# Designing an antibody Fv against a MazG-like nucleotide pyrophosphohydrolase

The target is the MazG-like nucleotide pyrophosphohydrolase from Fromanvirus: MPEYPANLPIKTLEDIERYAAEADRSNINVLDPTACNNNRARWSAAALHTYAKTVGAEDVEQAISDMLGDLLHLCDAAKLDFSELYDQGRWHYAAELGGE

The starting Fv, with heavy (HC) and light (LC) chains each numbered sequentially: VH: QVQLQQSDAELVKPGASVKISCKASGYNFPNFVLHWAKQKPEQGLEWIGYILPKYGLIKYNEKFKGKATLTADKSSSTAYMQLNSLTSEDSAVYFCKRNGGSHWGQGTTLTVSS VL: DIQMTQSPASLSVSVGETVTITCRASENIDDSLAWYQQKQGKSPQLLVYAASKLADGVPSRFSGSGSGTQYSLKINSLQSEDFGSYYCQHRTKESLTFGGGTRLEIK

The two are predicted to dock like this:
């Protein structure tokens, strides 16, 4: 399982802003899978915070749900198959967990 | 422009092995799953398996375990499928296909004949 | 393991006619279905993805429909370039399954 700060809630936009600020966006240590996955989570948190501010989402759960719906719209506009792209992400995620 | 260029047709004897290549260009080869499929004359398409080159992640259709071996060379953006212990049942056109969109290789015809 | 049953296996029709090809899944596939056209000696070409969405550059006379376990490809006002074979395809993260195919021939 990827390692994240223990017992820290990530529920509000303030939580996710704080969580994202701890990321090392310029450095990926490919020899430490836990550090890599921790950075990946924080990279997505940074993007989600920016999105949530743009659309007016009020918490993390709403922001993630809204972004997923908006990605379906974007895929339609670009004539991309969301399910194929989602499965691309899932293949990478499984491998990054170290079980693949 | 995404392209998948497969190796030329092969004529081989029963019991031999063959290695079919699929050279990719126009995209980030290691990041996309590449499928392989078999098509015999007058039969439909049959999935063989896939490889995700970035991680060497491979999945086979159970029917083709032991028959097919998938590999990839990231430095040359080329995927390979080796077929072992060939019989006439292996005579077919073989395709590589990238996950996402309609990106197929042109096919490689394999003929197994004594 | 999901099985895809495609019908008819072959069809002889004239230019200008309307054709419907069907694909049945052994269980709900939640619109995860594509349709391909294959000309003899060529690789398959994507027509429809996500059950009903037309791939880029595909003429509007092609349409996909259906849900759950039953799906259809319809070709309105057939053109001479539409003859060939058609396949449905279902994909998951763990597998890729093709229907048995439909050969569309000129009468």
């Amino acid at each position: 399982m990827p390692e994240y700060p223990a017992n820290l809630p990530i529920k509000t936009l303030e939580d996710i802003e704080r969580y994202a600020a701890e990321a090392d966006r310029s450095n990926i240590n490919v020899l430490d899978p836990t550090a890599c996955n921790n950075n990946r989570a924080r990279w997505s948190a940074a993007a989600l915070h920016t999105y949530a501010k743009t659309v007016g989402a009020e918490d993390v759960e709403q922001a993630i749900s809204d972004m997923l719906g908006d990605l379906l719209h974007l895929c339609d506009a670009a004539k991309l198959d969301f399910s194929e792209l989602y499965d691309q992400g899932r293949w990478h995620y499984a491998a990054e967990l170290g079980g693949e | 422009q995404v392209q998948l260029q497969q190796s030329d047709a092969e004529l081989v004897k029963p019991g031999a092995s063959v290695k079919i290549s699929c050279k990719a260009s126009g995209y980030n080869f290691p990041n996309f799953v590449l499928h392989w499929a078999k098509q015999k004359p007058e039969q439909g398409l049959e999935w063989i398996g896939y490889i995700l080159p970035k991680y060497g992640l491979i999945k086979y259709n159970e029917k083709f375990k032991g028959k097919a071996t998938l590999t990839a060379d990231k430095s040359s953006s080329t995927a390979y499928m080796q077929l072992n212990s060939l019989t006439s049942e292996d005579s077919a056109v073989y395709f590589c296909k990238r996950n996402g969109g309609s990106h197929w290789g042109q096919g490689t015809t394999l003929t197994v004949s004594s | 393991d999901i099985q895809m049953t495609q019908s008819p296996a072959s069809l002889s029709v004239s230019v200008g006619e309307t054709v419907t090809i069907t694909c049945r899944a052994s269980e709900n596939i939640d619109d995860s279905l594509a349709w391909y056209q294959q000309k003899q000696g060529k690789s398959p070409q994507l027509l429809v993805y996500a059950a009903s969405k037309l791939a880029d550059g595909v003429p509007s006379r092609f349409s996909g429909s259906g849900s759950g376990t039953q799906y259809s490809l319809k070709i309105n006002s057939l053109q001479s370039e539409d003859f060939g074979s058609y396949y449905c395809q279902h994909r998951t993260k763990e597998s890729l399954t093709f229907g048995g195919g439909t050969r569309l021939e000129i009468k």

Every structure and outcome here is predicted; nothing comes from a binding measurement.

## 1. HC 100 and LC 93

With G to Y at HC position 100 and K to D at LC position 93, the design is predicted to be a poorer binder. LC K93 originally lies against target R90 and W91, while HC G100 grazes target E84. The mutant cannot be placed reliably, so contacts offer no explanation, and the starting design remains the incumbent.

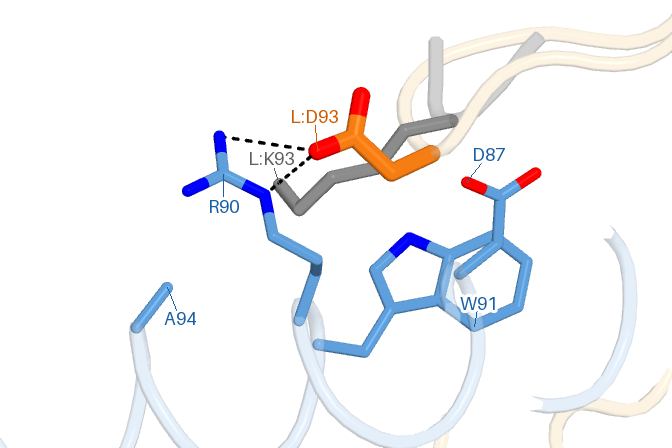
LC K93 (old side chain, gray) becomes D (new, orange) beside target D87, R90, W91 and A94 (blue). Only one of the repeated predictions is pictured each time, with dashes for its possible hydrogen bonds; some don't hold up in repeat predictions, and the text doesn't count them.

## 2. HC 55 and LC 50

For Y to A at HC position 55 and A to L at LC position 50, predicted affinity is reduced. HC Y55, in CDR-H2, hydrogen-bonds to target H92 and E96, whereas LC A50 is peripheral. Removing those bonds may be the cost, though no dependable pose emerges.

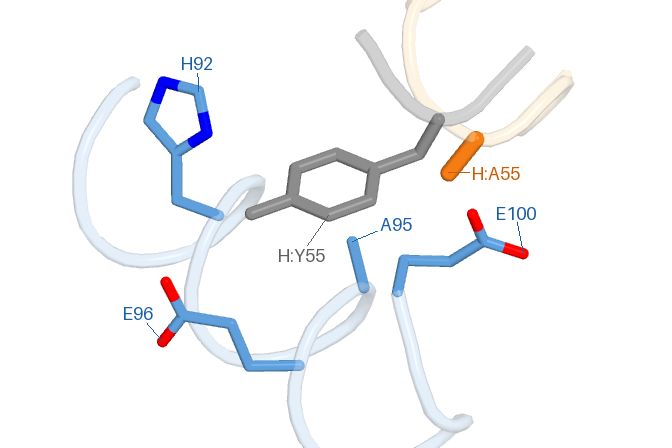
Y to A at HC 55, with target H92, A95, E96 and E100.

## 3. HC 50 and 99

Y to H at HC position 50 with N to R at 99 gives much weaker computed binding. The original residues hydrogen-bond to target W91 and Q88, respectively. Both central contacts are put at risk, but the new placement is too uncertain to interpret.

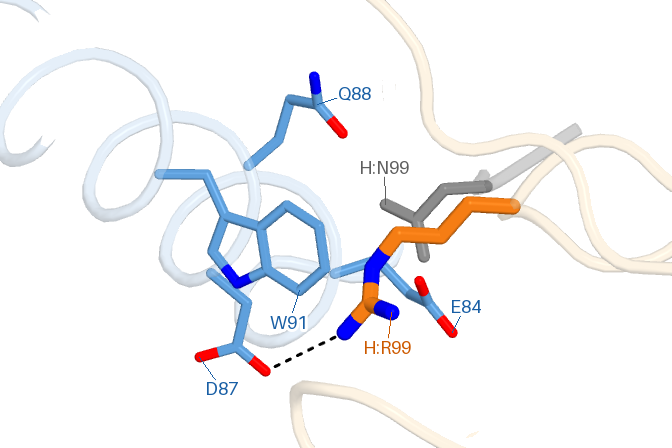
N to R at HC 99, with target E84, D87, Q88 and W91.

## 4. HC 100 and LC 54

The design carrying G to R at HC position 100 and L to V at LC position 54 is modelled as a far poorer binder. Neither original residue makes much contact, and the mutant has no trustworthy pose. Arginine may be too large for HC 100, as tyrosine may be.

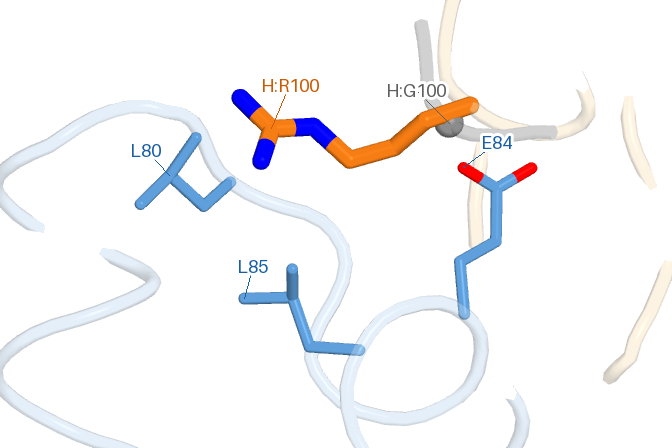
G to R at HC 100, with target L80, E84 and L85.

## 5. HC 100 and LC 91

For G to V at HC position 100 and R to H at LC position 91, predicted affinity improves. Valine gives CDR-H3 contact with target E84, L85 and Q88, apparently filling space that glycine leaves empty. In CDR-L3, histidine trades a salt bridge with target D87 for hydrogen bonds to S83 and D87. Either mutation could be responsible, and both are carried forward.

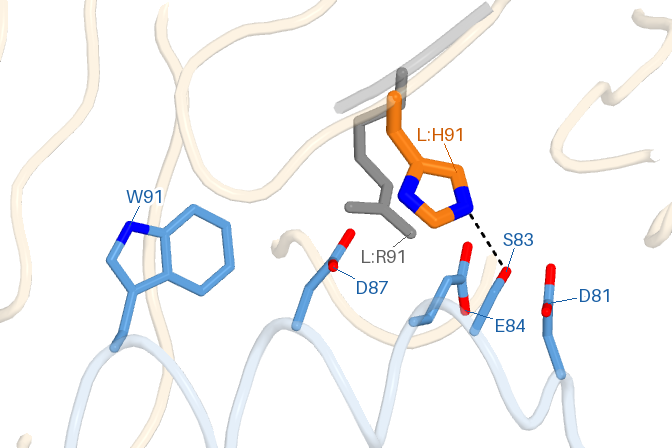
R to H at LC 91, with target D81, S83, E84, D87 and W91.

## 6. HC 32, 50 and 101

F to Y at HC position 32, Y to A at 50 and G to R at 101 give tighter computed binding. HC R101 keeps the backbone hydrogen bond to target E84, rests on L80 and bonds to the A78 backbone. HC Y32 still meets target Q88. HC A50 touches target W91 without tyrosine's hydrogen bond, while HC L57 and K59 close in on that ring, perhaps using the freed space. This design becomes the incumbent.

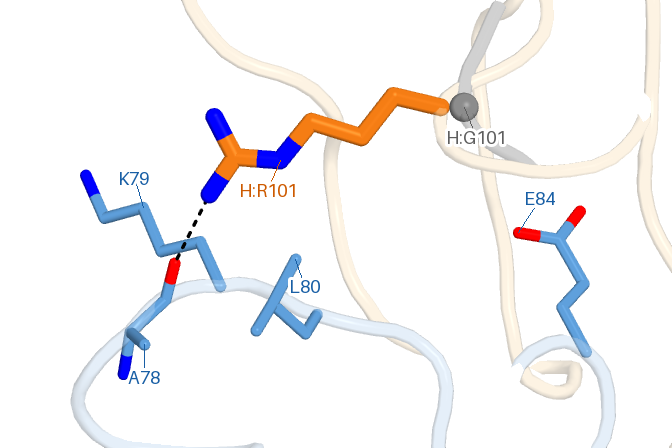
G to R at HC 101, with target A78, K79, L80 and E84.

## 7. HC 50 and 101

With A to Y at HC position 50 and R to E at 101, the design is predicted to be a far poorer binder. The pose shifts: HC Y50 still meets target W91, but HC E101 merely brushes target L31, and hydrogen bonds to target Q88 and E96 disappear. Glutamate cannot donate to a backbone carbonyl as arginine can, and target E84 may repel it.

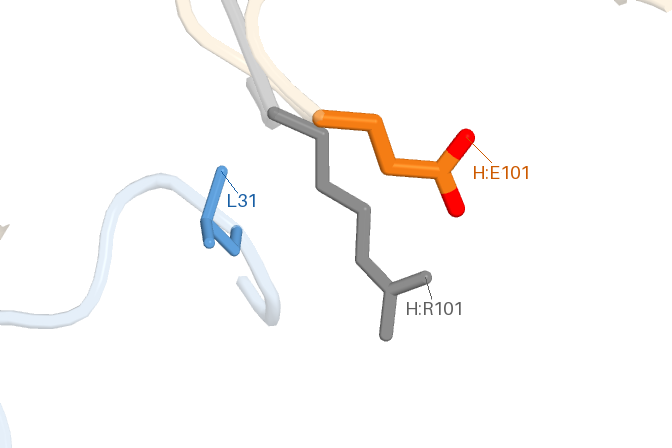
R to E at HC 101 near target L31, with the old binder laid onto the new pose.

## 8. HC 55 and LC 56

For Y to D at HC position 55 and D to S at LC position 56, predicted affinity falls sharply. The Fv adopts a different pose, with HC D55 pairing with target R90 in place of tyrosine's contacts around E96. LC 56 loses its salt bridge to target K79. The new charge pair seems a poor exchange for these anchors.

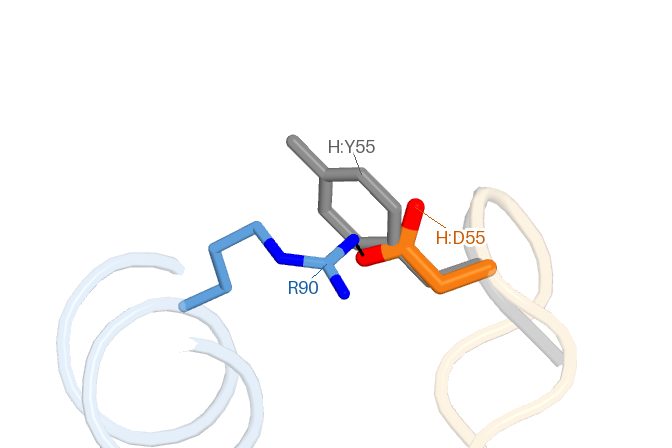
Y to D at HC 55 near target R90, with the old binder laid onto the new pose.

## 9. HC 99 and LC 93

N to F at HC position 99 with K to L at LC position 93 gives tighter computed binding. By now, both old residues only skim the target. HC F99 lies across target E84, D87 and Q88, LC L93 covers target R90 and W91, and HC V100 regains contacts. Even charged residues have nonpolar stretches, and covering them plausibly helps. Both mutations join the incumbent.

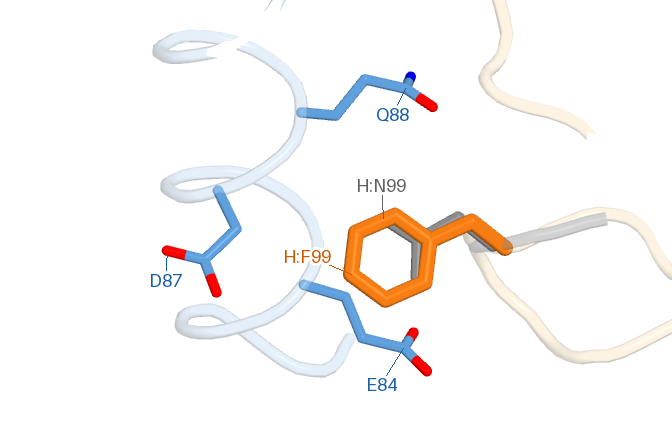
N to F at HC 99, with target E84, D87 and Q88.

## 10. HC 31, 33 and 55

The design with N to H at HC position 31, V to P at 33 and Y to M at 55 is modelled as a much poorer binder. Proline lacks an amide hydrogen and loses the backbone bond to target Q88; methionine loses tyrosine's bond to target E96. A new backbone bond from HC H31 to target Q88 apparently cannot compensate.

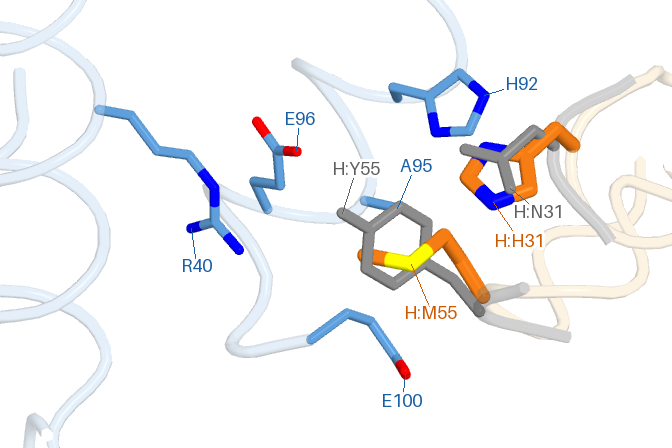
Y to M at HC 55 and N to H at HC 31, with target R40, H92, A95, E96 and E100.

## 11. HC 55 and LC 93

For Y to P at HC position 55 and L to Y at LC position 93, predicted affinity is reduced. LC Y93 adds backbone hydrogen bonds to target D87 and W91. Proline, however, no longer reaches target H92 or E96, which is the likelier source of the loss.

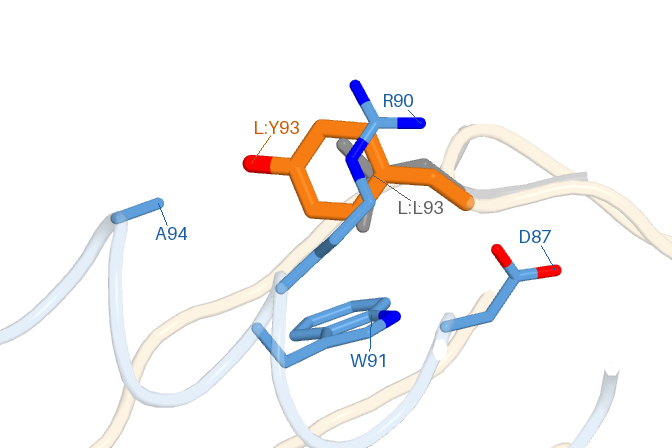
L to Y at LC 93, with target D87, R90, W91 and A94.

## 12. HC 54 and 55

K to Q at HC position 54 with Y to N at 55 gives much weaker computed binding. HC 54 is marginal before and after. Asparagine stays against target A95 and E100 but loses H92 and E96, suggesting that polarity without tyrosine's reach is insufficient.

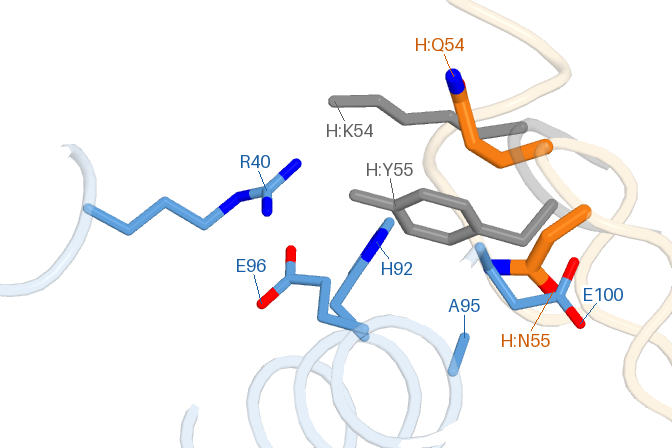
Y to N at HC 55 and K to Q at HC 54, with target R40, H92, A95, E96 and E100.

## 13. HC 51 and 52

With I to L at HC position 51 and L to E at 52, the design is predicted to be a poorer binder. HC 51 has little contact to lose. HC E52 remains against target W91 and H92, even hydrogen-bonding to H92, but taking a charge out of water beside these rings may cost more than the bond repays.

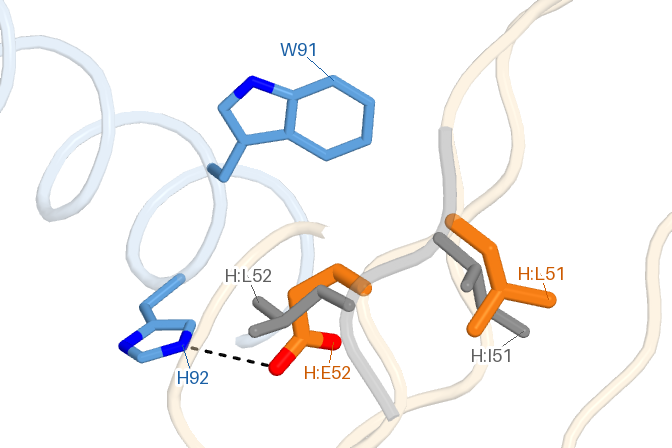
L to E at HC 52 and I to L at HC 51, with target W91 and H92.

## 14. HC 31, LC 32 and LC 49

For N to H at HC position 31, S to Q at LC position 32 and Y to Q at LC position 49, predicted affinity is essentially unaltered. HC H31 adds a backbone bond to target Q88, and LC Q32 meets target S83. LC Q49 gives up target K79 but bonds to E84. These changes may offset one another, and the incumbent stays.

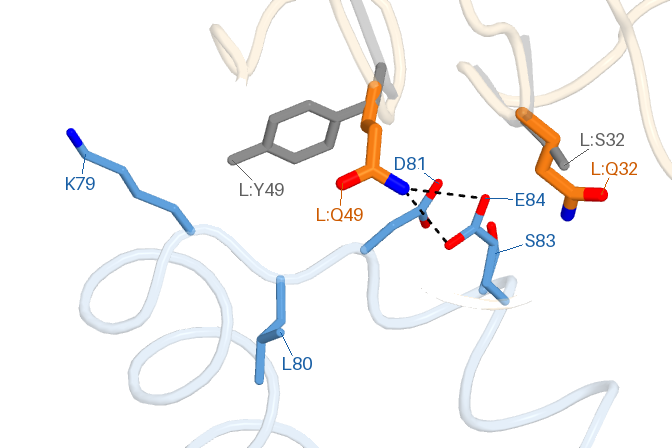
Y to Q at LC 49 and S to Q at LC 32, with target K79, L80, D81, S83 and E84.

## 15. HC 32, 59 and 99

Y to S at HC position 32, K to R at 59 and F to L at 99 leave computed binding about the same. Leucine preserves phenylalanine's contacts, arginine still meets target W91, and serine largely withdraws from target Q88. Neither lost ring seems essential, but the mutations are not kept.

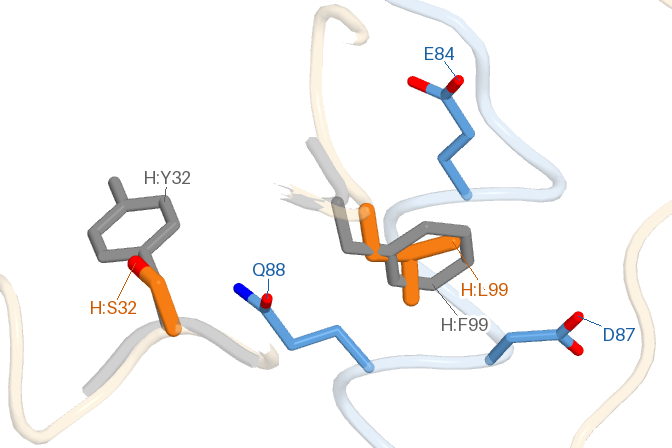
F to L at HC 99 and Y to S at HC 32, with target E84, D87 and Q88.

## 16. HC 52 and 101

The design with L to H at HC position 52 and R to E at 101 is modelled as a far poorer binder. Histidine adds hydrogen bonds to target Q88 and H92, but glutamate loses arginine's bond to the target backbone, now at K79. HC N31, Y32 and Y55 also shed contacts. This echoes design 7, although neither isolates the charge reversal.

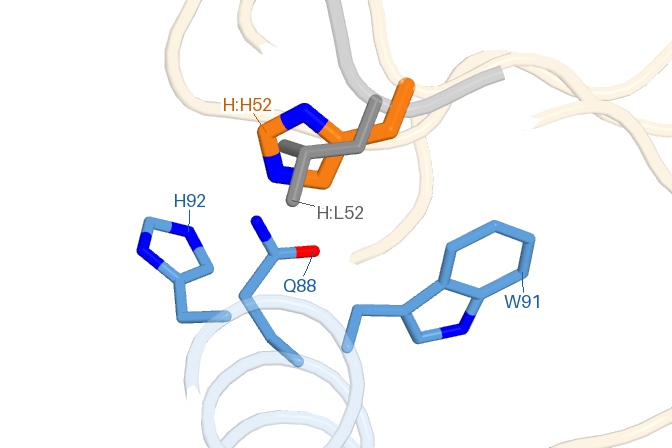
L to H at HC 52, with target Q88, W91 and H92.

## 17. HC 99 and LC 93

For F to Y at HC position 99 and L to A at LC position 93, predicted affinity is about level. Tyrosine bonds to target D87 but leaves E84; alanine swaps packing against target W91 for a backbone bond. The trades appear to balance, and the incumbent stands.

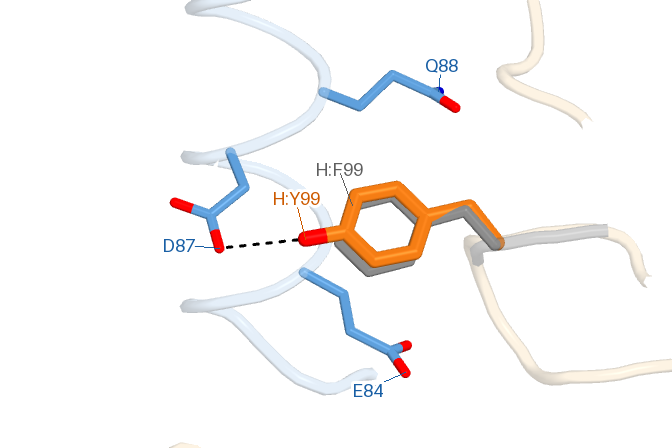
F to Y at HC 99, with target E84, D87 and Q88.

## 18. HC 52 and 99

L to S at HC position 52 with F to R at 99 gives much weaker computed binding. Both mutations replace hydrophobic side chains lying against the target helix, and no reliable pose results. Together with design 3, this hints that arginine suits HC 99 poorly despite nearby target acids.

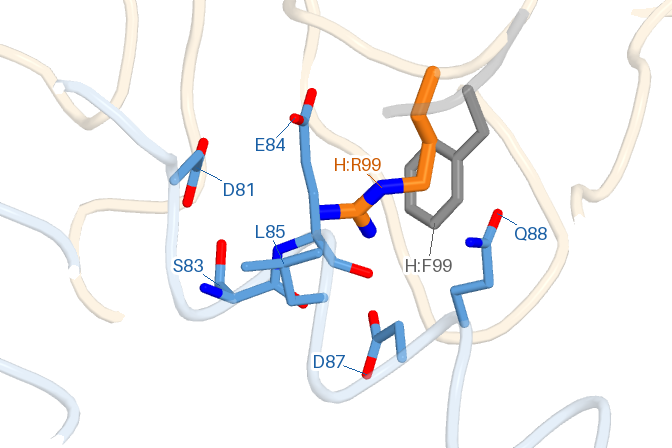
F to R at HC 99, laid onto the earlier design's pose, with target D81, S83, E84, L85, D87 and Q88.

## The resulting design and what the target wants

Design 9 is the overall best, predicted to bind far better than the start: VH: QVQLQQSDAELVKPGASVKISCKASGYNFPNYVLHWAKQKPEQGLEWIGAILPKYGLIKYNEKFKGKATLTADKSSSTAYMQLNSLTSEDSAVYFCKRFVRSHWGQGTTLTVSS VL: DIQMTQSPASLSVSVGETVTITCRASENIDDSLAWYQQKQGKSPQLLVYAASKLADGVPSRFSGSGSGTQYSLKINSLQSEDFGSYYCQHHTLESLTFGGGTRLEIK

It carries HC Y32, A50, F99, V100 and R101, with LC H91 and L93, and its interface is confidently modelled.

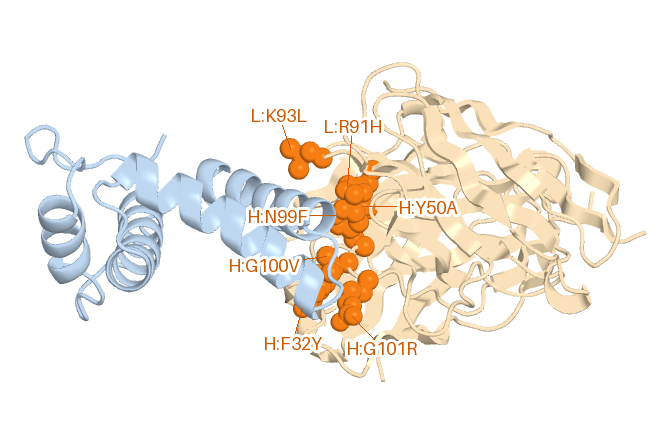
The final complex, with the target pale blue, the binder pale orange and side chains differing from the start as orange spheres.

The predictions favor nonpolar cover along the target's helical stretch from S83 to E96, secured by hydrogen bonds. Because the mutations come in groups, each positional preference is an inference.

Around target E84 to Q88, they favor phenylalanine, leucine or tyrosine at HC 99, compact valine at HC 100 and a hydrogen-bonding histidine at LC 91. Target W91 appears best served by small alanine at HC 50 and leucine at HC 52, with leucine or alanine at LC 93. At one end, HC 55 wants tyrosine's ring and hydroxyl for target H92 and E96. At the other, HC R101 reaches the target backbone, while LC K53 and D56 form salt bridges with target D76 and K79.

The predictions argue against replacing HC Y55, and against proline at HC 33, polar residues at HC 52, arginine at HC 99, bulky residues at HC 100 and glutamate at HC 101. They give little reward for extra hydrogen bonds that come at the expense of existing contacts.